Researcher: The target is a DUF559 domain-containing protein from Eggerthellaceae. Its site combines loops, helices and a little strand, with hydrophobic side chains among charged ones.

The target sequence: MAMLISGRSALRHIRNERSQRAFPPRTNLRAMPNRFSPPTVSQIDAAQKLLGCRNQPVHCIVSRREDRRKHPDVICHVKSSALARGSFFHHDAELCVSSPEAVFLQIHHSASDIEAIAVGFELCGTYIRVSDEHVIYGIPPVSSVVKIRSYLRRCQHERHAARALRNLDFVCEHSNSIRETALALYLSLPMSRGGAGLPKPILNKSIDVSKLTGVAWREDLRWTDIGWPGLNIGVEYDSDEFHSNPEKLAQDARRRTLLQAAGCEVIVVTNDQFRRISELDKVVKAIYRGMGKYQRCRARGFRLKQAALHKELLRLGR

The starting minibinder: SETERRIRAMEVEVEQPLTEAEAKALLRDAVLLLKEVEAQGGNRDYVDRLYIIRRKLAFKLDQMQ

Computed backbone of the complex, before any changes:
Amino acid sequence: MAMLISGRSALRHIRNERSQRAFPPRTNLRAMPNRFSPPTVSQIDAAQKLLGCRNQPVHCIVSRREDRRKHPDVICHVKSSALARGSFFHHDAELCVSSPEAVFLQIHHSASDIEAIAVGFELCGTYIRVSDEHVIYGIPPVSSVVKIRSYLRRCQHERHAARALRNLDFVCEHSNSIRETALALYLSLPMSRGGAGLPKPILNKSIDVSKLTGVAWREDLRWTDIGWPGLNIGVEYDSDEFHSNPEKLAQDARRRTLLQAAGCEVIVVTNDQFRRISELDKVVKAIYRGMGKYQRCRARGFRLKQAALHKELLRLGR
Amino acid sequence: SETERRIRAMEVEVEQPLTEAEAKALLRDAVLLLKEVEAQGGNRDYVDRLYIIRRKLAFKLDQMQ
Repeated sequence: MAMLISGRSALRHIRNERSQRAFPPRTNLRAMPNRFSPPTVSQIDAAQKLLGCRNQPVHCIVSRREDRRKHPDVICHVKSSALARGSFFHHDAELCVSSPEAVFLQIHHSASDIEAIAVGFELCGTYIRVSDEHVIYGIPPVSSVVKIRSYLRRCQHERHAARALRNLDFVCEHSNSIRETALALYLSLPMSRGGAGLPKPILNKSIDVSKLTGVAWREDLRWTDIGWPGLNIGVEYDSDEFHSNPEKLAQDARRRTLLQAAGCEVIVVTNDQFRRISELDKVVKAIYRGMGKYQRCRARGFRLKQAALHKELLRLGR
Repeated sequence: SETERRIRAMEVEVEQPLTEAEAKALLRDAVLLLKEVEAQGGNRDYVDRLYIIRRKLAFKLDQMQ
């Protein structure tokens, strides 16, 4: 009987597999076995080796409370109902690992709403947050909002499923960095949560020219990092302001000039601007103006909510 | 030159009201001309102007969704 690695431990494994470009195909998703017994000492050791980490306990799922194992290197989470289709991959005969969709649900056990939403962005985006200080870029997504929603709908009776569905409504696909994620959330979360209340954006939109024209072409047309359907305004996060490759900086500046010549208003947000709410207020005002809209009047207590959200988002982008 | 005339015509056309079919056809023409321009050494001015044309068409097509 295999051990089912879950929660933050499964997230760590997913990040490891993605960083190695070795994440398994979806045809490997399983629904069997639907019961998980207490992990053996051998399985716990194998899981620690798989995760590359022995200084934290491994999170796993067991089917019954009596199936929990008291061991310093494991934390057992009881799931008495049958697991939904698509809950895990077999790694080998001894170990199973929760799927990205299952992990999104499972992290709600201990994550804040913002942390859980940020994990959703990561699973659907092109980056991996290895640690608070280390992010790897240019990695294909492993899930989508549609796939996560479909999974959560199969799990509606589970603890946190309703909360996870609400949080999924704020997840955008195709984020290229944790800093784009933080900025997108600052802009699009409702004012009741301290966000700017802008419509949900589309991130890193790419137009498939070959599909539109029937002509084979090697490049998609890229929109801005953050944009809105049918609006000729976009926002870009410039995280490289102090460490930019000069060639990349020149290429980015040229692309922005051409976007503006094409009629797109491009607003650039730097790390220094993101750190200061007063600078972000100016950015938000400029975006609303470019949309021909006014932000709703700020209710009493908004500034406290804004500051709390901003602080949490800064911790994401460390 | 003939390339310059083609690009100037496209620059005028992209500013006109276009149907979805016309916008797709013009985008196709811009991509084909870009292939020709790149095969001839990738004149930077022509590449930039064709980028702007393609971008404007992509925006028009996006608004039609």

Modeller: Every structure and outcome here is a computed prediction, not verified by measurement. The binder has 65 residues, so higher numbers always belong to the target. Binder helix 2 lies along the target loop from L212 to R218, while helix 3 meets L221, W223 and the helix bearing L258 and A262.

Researcher: Suppose E38→R is introduced into helix 2. What happens to binding?

Modeller: It is predicted to weaken sharply. E38 forms a salt bridge with target R218, whereas arginine pairs with E219 and rests against W217. Those contacts apparently cannot replace an acid facing R218.

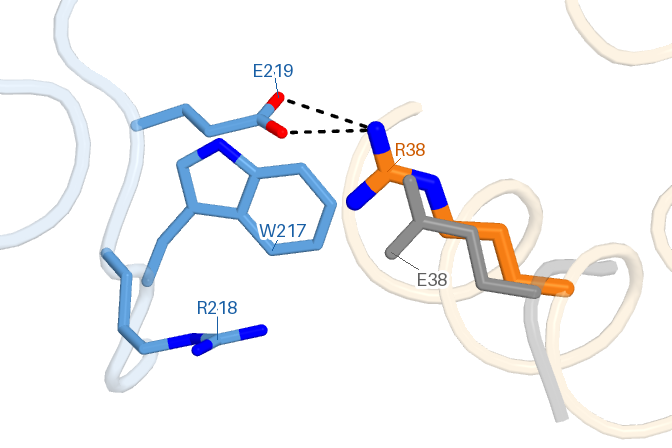
E38→R beside target W217, R218 and E219, with the old side chain gray, the new one orange and target residues blue. The close-ups each come from a single predicted structure, whose polar contacts are dashed; only those that persist from model to model count as bonds in the text.

Researcher: Is I52→L, in helix 3, a gain or a loss?

Modeller: A large predicted loss. Leucine keeps A261 and A262 but loses L258. Binder R55 picks up L258, but D48 leaves it, and F59 leaves G230. Isoleucine branches closer to the backbone, which may suit this surface.

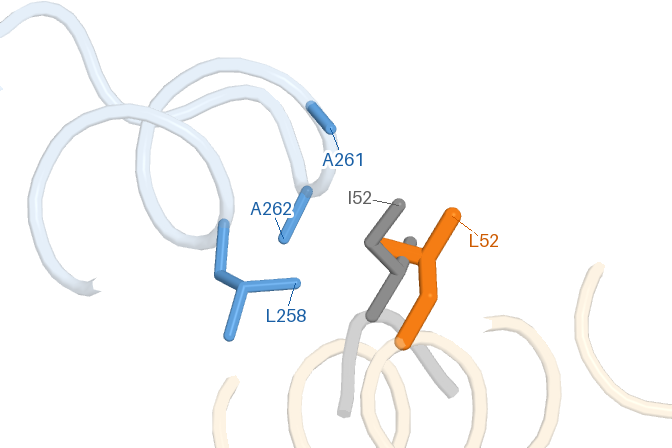
I52→L beside target L258, A261 and A262.

Researcher: How does binding shift if helix 3 takes on R55→Y?

Modeller: It is expected to strengthen, and this mutant becomes the current lead. Tyrosine retains the hydrogen bond to the R222 backbone and the contacts with L259 and A262, while trading W223 for packing against L221, R222 and L258. An aromatic ring plausibly suits these leucines better than a charged group.

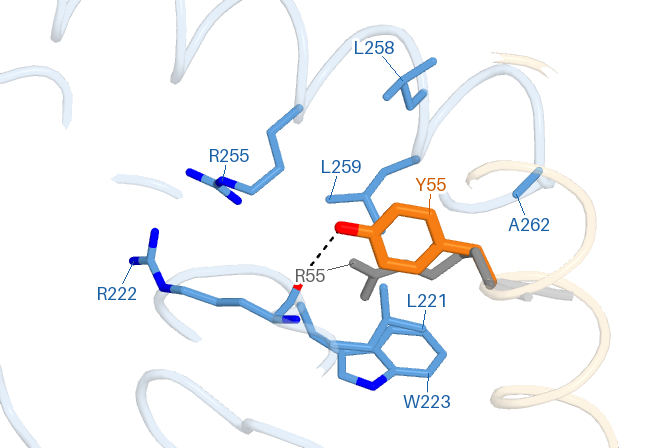
R55→Y among target L221, R222, W223, L258 and L259.

Researcher: Does D62→Y, near the end of helix 3, sacrifice binding strength?

Modeller: Yes, predicted strength drops. Aspartate makes a salt bridge with K205 and a hydrogen bond to the G230 backbone. Tyrosine instead hydrogen-bonds to K205 and lies against it and I207, seemingly a poor exchange in this lead.

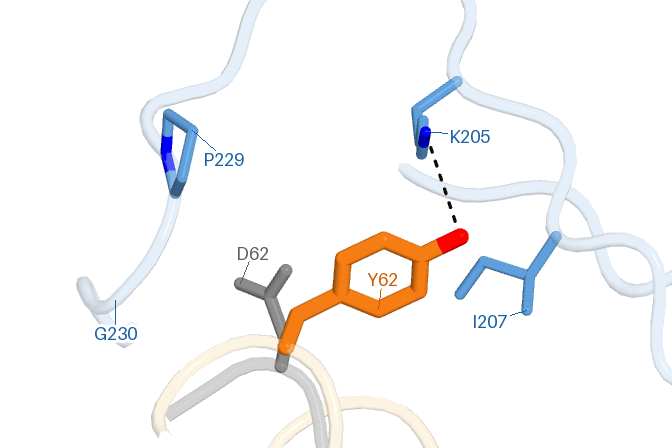
D62→Y near target K205, I207 and G230.

Researcher: Verdict on K35→G + Y55→D?

Modeller: Highly detrimental, as modelled. In the current lead, K35 lies against W217, and Y55 engages the leucines and R222. The mutant cannot be placed reliably on the target, so its contacts are unknown. Glycine may destabilize helix 2, and aspartate is costly to bury, but their effects cannot be separated.

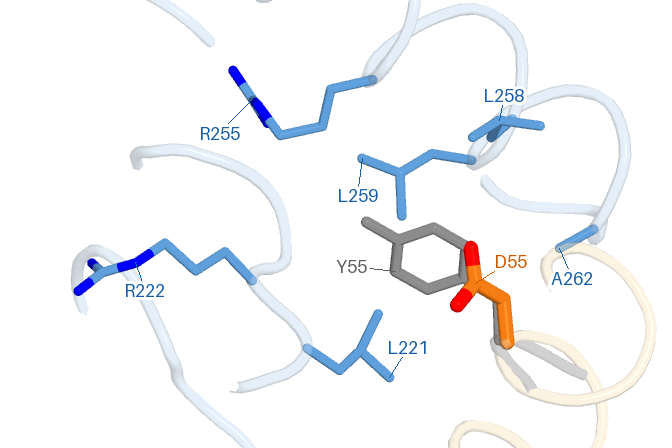
Y55→D with target L221, R222, L258 and L259.

Researcher: Suppose R54→M goes into helix 3. What happens?

Modeller: Predicted binding improves, and the substitution joins Y55 in the current lead. Methionine gives up arginine's salt bridge with E219, keeps L221 and reaches V209. Binder A58 also gains I207, while Y55 loses A262. A flexible nonpolar chain probably fits well between valine and leucine.

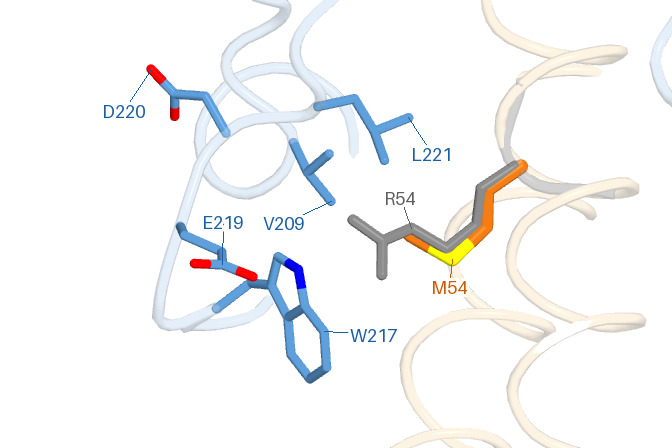
R54→M near target V209, E219 and L221.

Researcher: With M54 in place, is D62→Y a gain or a loss?

Modeller: A wash in the prediction, so D62 stays. Tyrosine forfeits the K205 salt bridge, the G230 hydrogen bond and a W223 contact, but lies against I202, K205, P229 and G230. That packing may now offset the lost polar bonds.

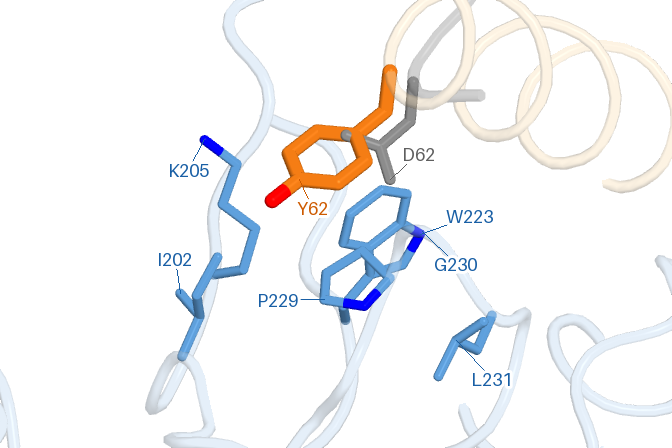
D62→Y among target I202, K205, P229 and G230.

Researcher: How does binding shift with I52→M?

Modeller: It is expected to weaken greatly. Like leucine, methionine holds A261 and A262 but misses L258, and binder A58 also loses I207. Hydrophobicity alone seems insufficient here without isoleucine's shape.

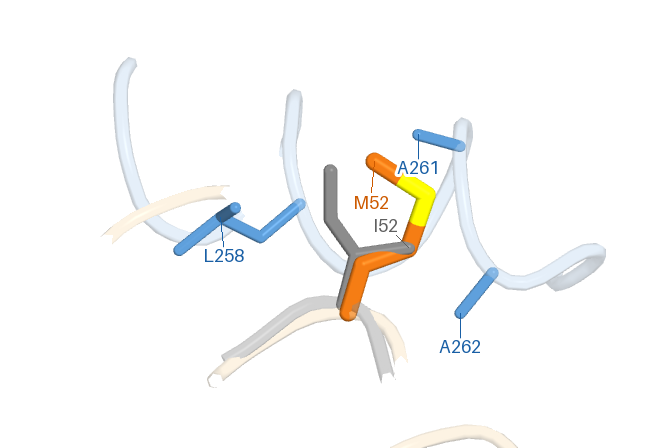
I52→M beside target L258, A261 and A262.

Researcher: Does D48→S + F59→Y, both in helix 3, sacrifice strength?

Modeller: Yes, computed binding is weaker. Serine loses aspartate's salt bridge with R254 and only grazes L258. Tyrosine keeps N232, swaps W223 for L231 and hydrogen-bonds to the G230 backbone, while binder D62 loses its own bond there. Either substitution could be responsible.

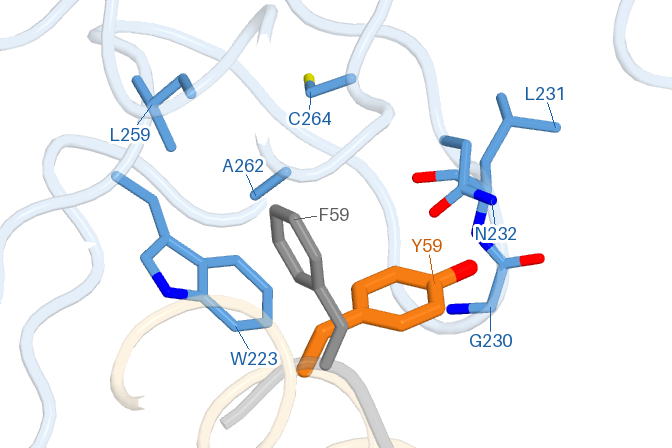
F59→Y near target W223, G230, L231 and N232.

Researcher: Verdict on R28→S, in helix 2?

Modeller: Predicted neutral, and R28 stays. Serine still touches T213 but loses the hydrogen bond to its backbone and the V215 contact, suggesting that these add little.

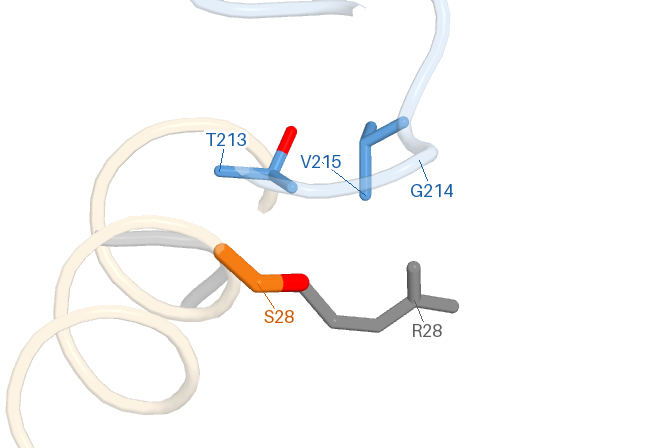
R28→S beside target T213 and V215.

Researcher: Suppose Y55→L is introduced. What happens to binding?

Modeller: It weakens in the model. Leucine keeps L221, L258 and L259 and adds A262, while binder F59 gains L259. However, the hydrogen bond to the R222 backbone disappears. Both arginine and tyrosine make it, so tyrosine's advantage may lie in combining that bond with hydrophobic packing.

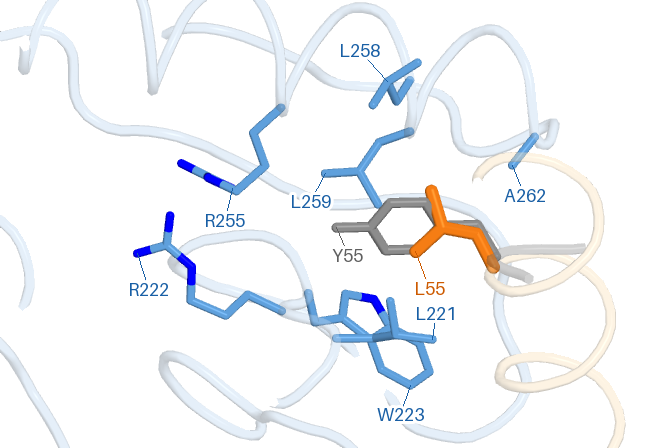
Y55→L among target L221, R222, L258, L259 and A262.

Researcher: Is L27→F + D62→Y a gain or a loss?

Modeller: A predicted gain, and both enter the current lead. On helix 2, phenylalanine keeps L212 and T213 and extends to V209. Y62 again trades aspartate's polar bonds for packing, here against K205, P229 and G230. Binder K24 and L61 gain L212, A58 moves from I207 to W223, and F59 and Q63 lose packing against W223 and G230, respectively. Since D62→Y alone is neutral on the same lead, the larger ring at 27 probably drives the gain, though the two may cooperate.

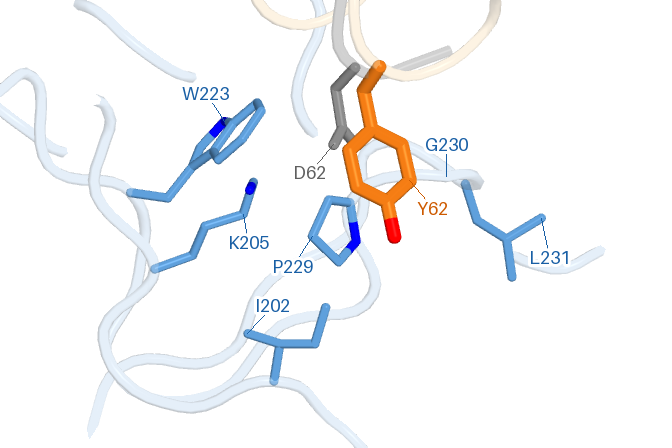
D62→Y near target K205, W223, P229 and G230.

Researcher: How does binding shift with Q63→K, at the end of helix 3?

Modeller: It is not expected to shift much, so Q63 stays. Lysine touches G230 without glutamine's hydrogen bond to its backbone, and binder F59 gains W223 and C264. These changes may balance out.

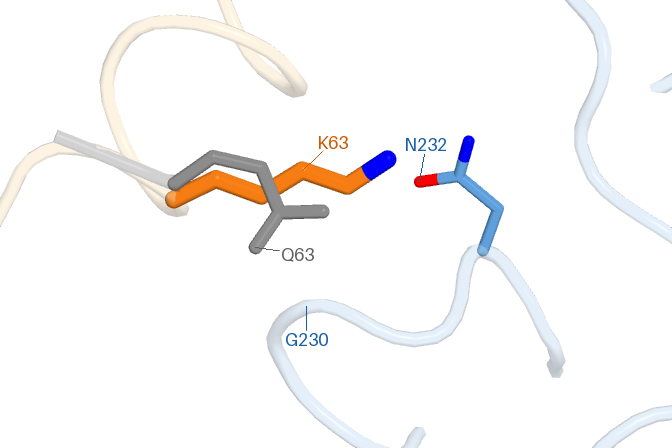
Q63→K beside target G230 and N232.

Researcher: Does F59→Y alone sacrifice strength?

Modeller: No, predicted strength is preserved, and the current lead keeps F59. Either ring rests against N232, with no new bond from the hydroxyl. This points toward D48→S as the cost in the earlier pair, although that involves a different lead and different Y59 contacts.

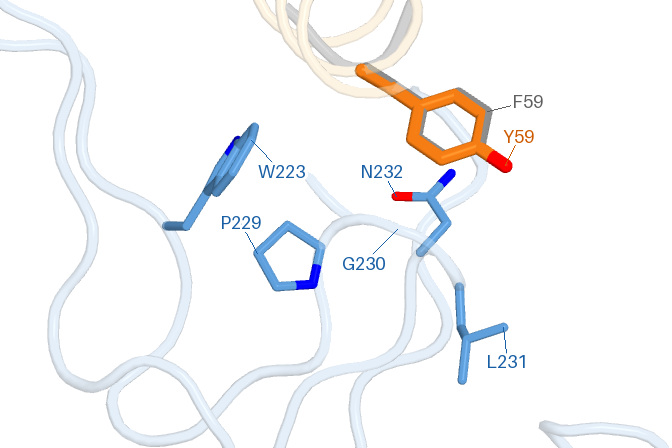
F59→Y beside target W223, G230 and N232.

Researcher: Verdict on K56→S, in helix 3?

Modeller: Detrimental, by prediction. Lysine lies against A262, whereas serine hydrogen-bonds to its backbone. Binder F59 gains W223 and C264, and Q63 adds packing against G230, so the contacts do not readily explain the loss.

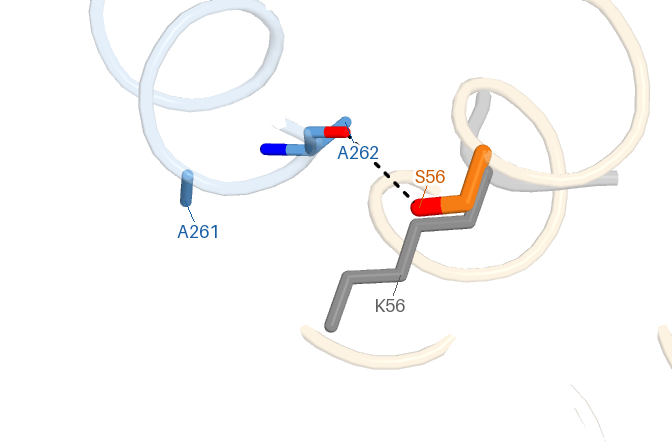
K56→S beside target A261 and A262.

Researcher: Which design comes out best overall?

Modeller: The one carrying L27→F + R54→M + R55→Y + D62→Y. It is predicted to bind far better than the starting design, with a confidently modelled interface.

Its sequence: SETERRIRAMEVEVEQPLTEAEAKALFRDAVLLLKEVEAQGGNRDYVDRLYIIMYKLAFKLYQMQ

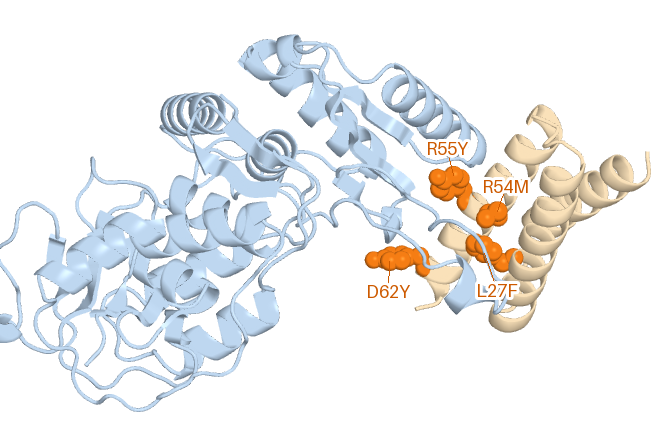
The final complex, with the target pale blue, the binder pale orange and side chains that differ from the start as orange spheres.

Researcher: What does this target want from a binder?

Modeller: The predictions favor a closely fitted hydrophobic core. On helix 3, that means isoleucine at 52 against target L258, methionine at 54 against L221, and tyrosine at 55, which packs among the leucines while bonding to the R222 backbone. On helix 2, they favor phenylalanine at 27 against V209, L212 and T213, at least alongside Y62. Binder V31, L34 and K35 cover W217, though their individual contributions are unknown.

Around that core, they favor an acid at 38 facing R218, probably another at 48 facing R254, and lysine over serine at 56. Positions 28, 59 and 63 tolerate the single substitutions discussed, while tyrosine at 62 depends on its context. The predictions argue against reversing the charge at 38, replacing I52 with leucine or methionine, or giving up the hydrogen-bonding ring at 55.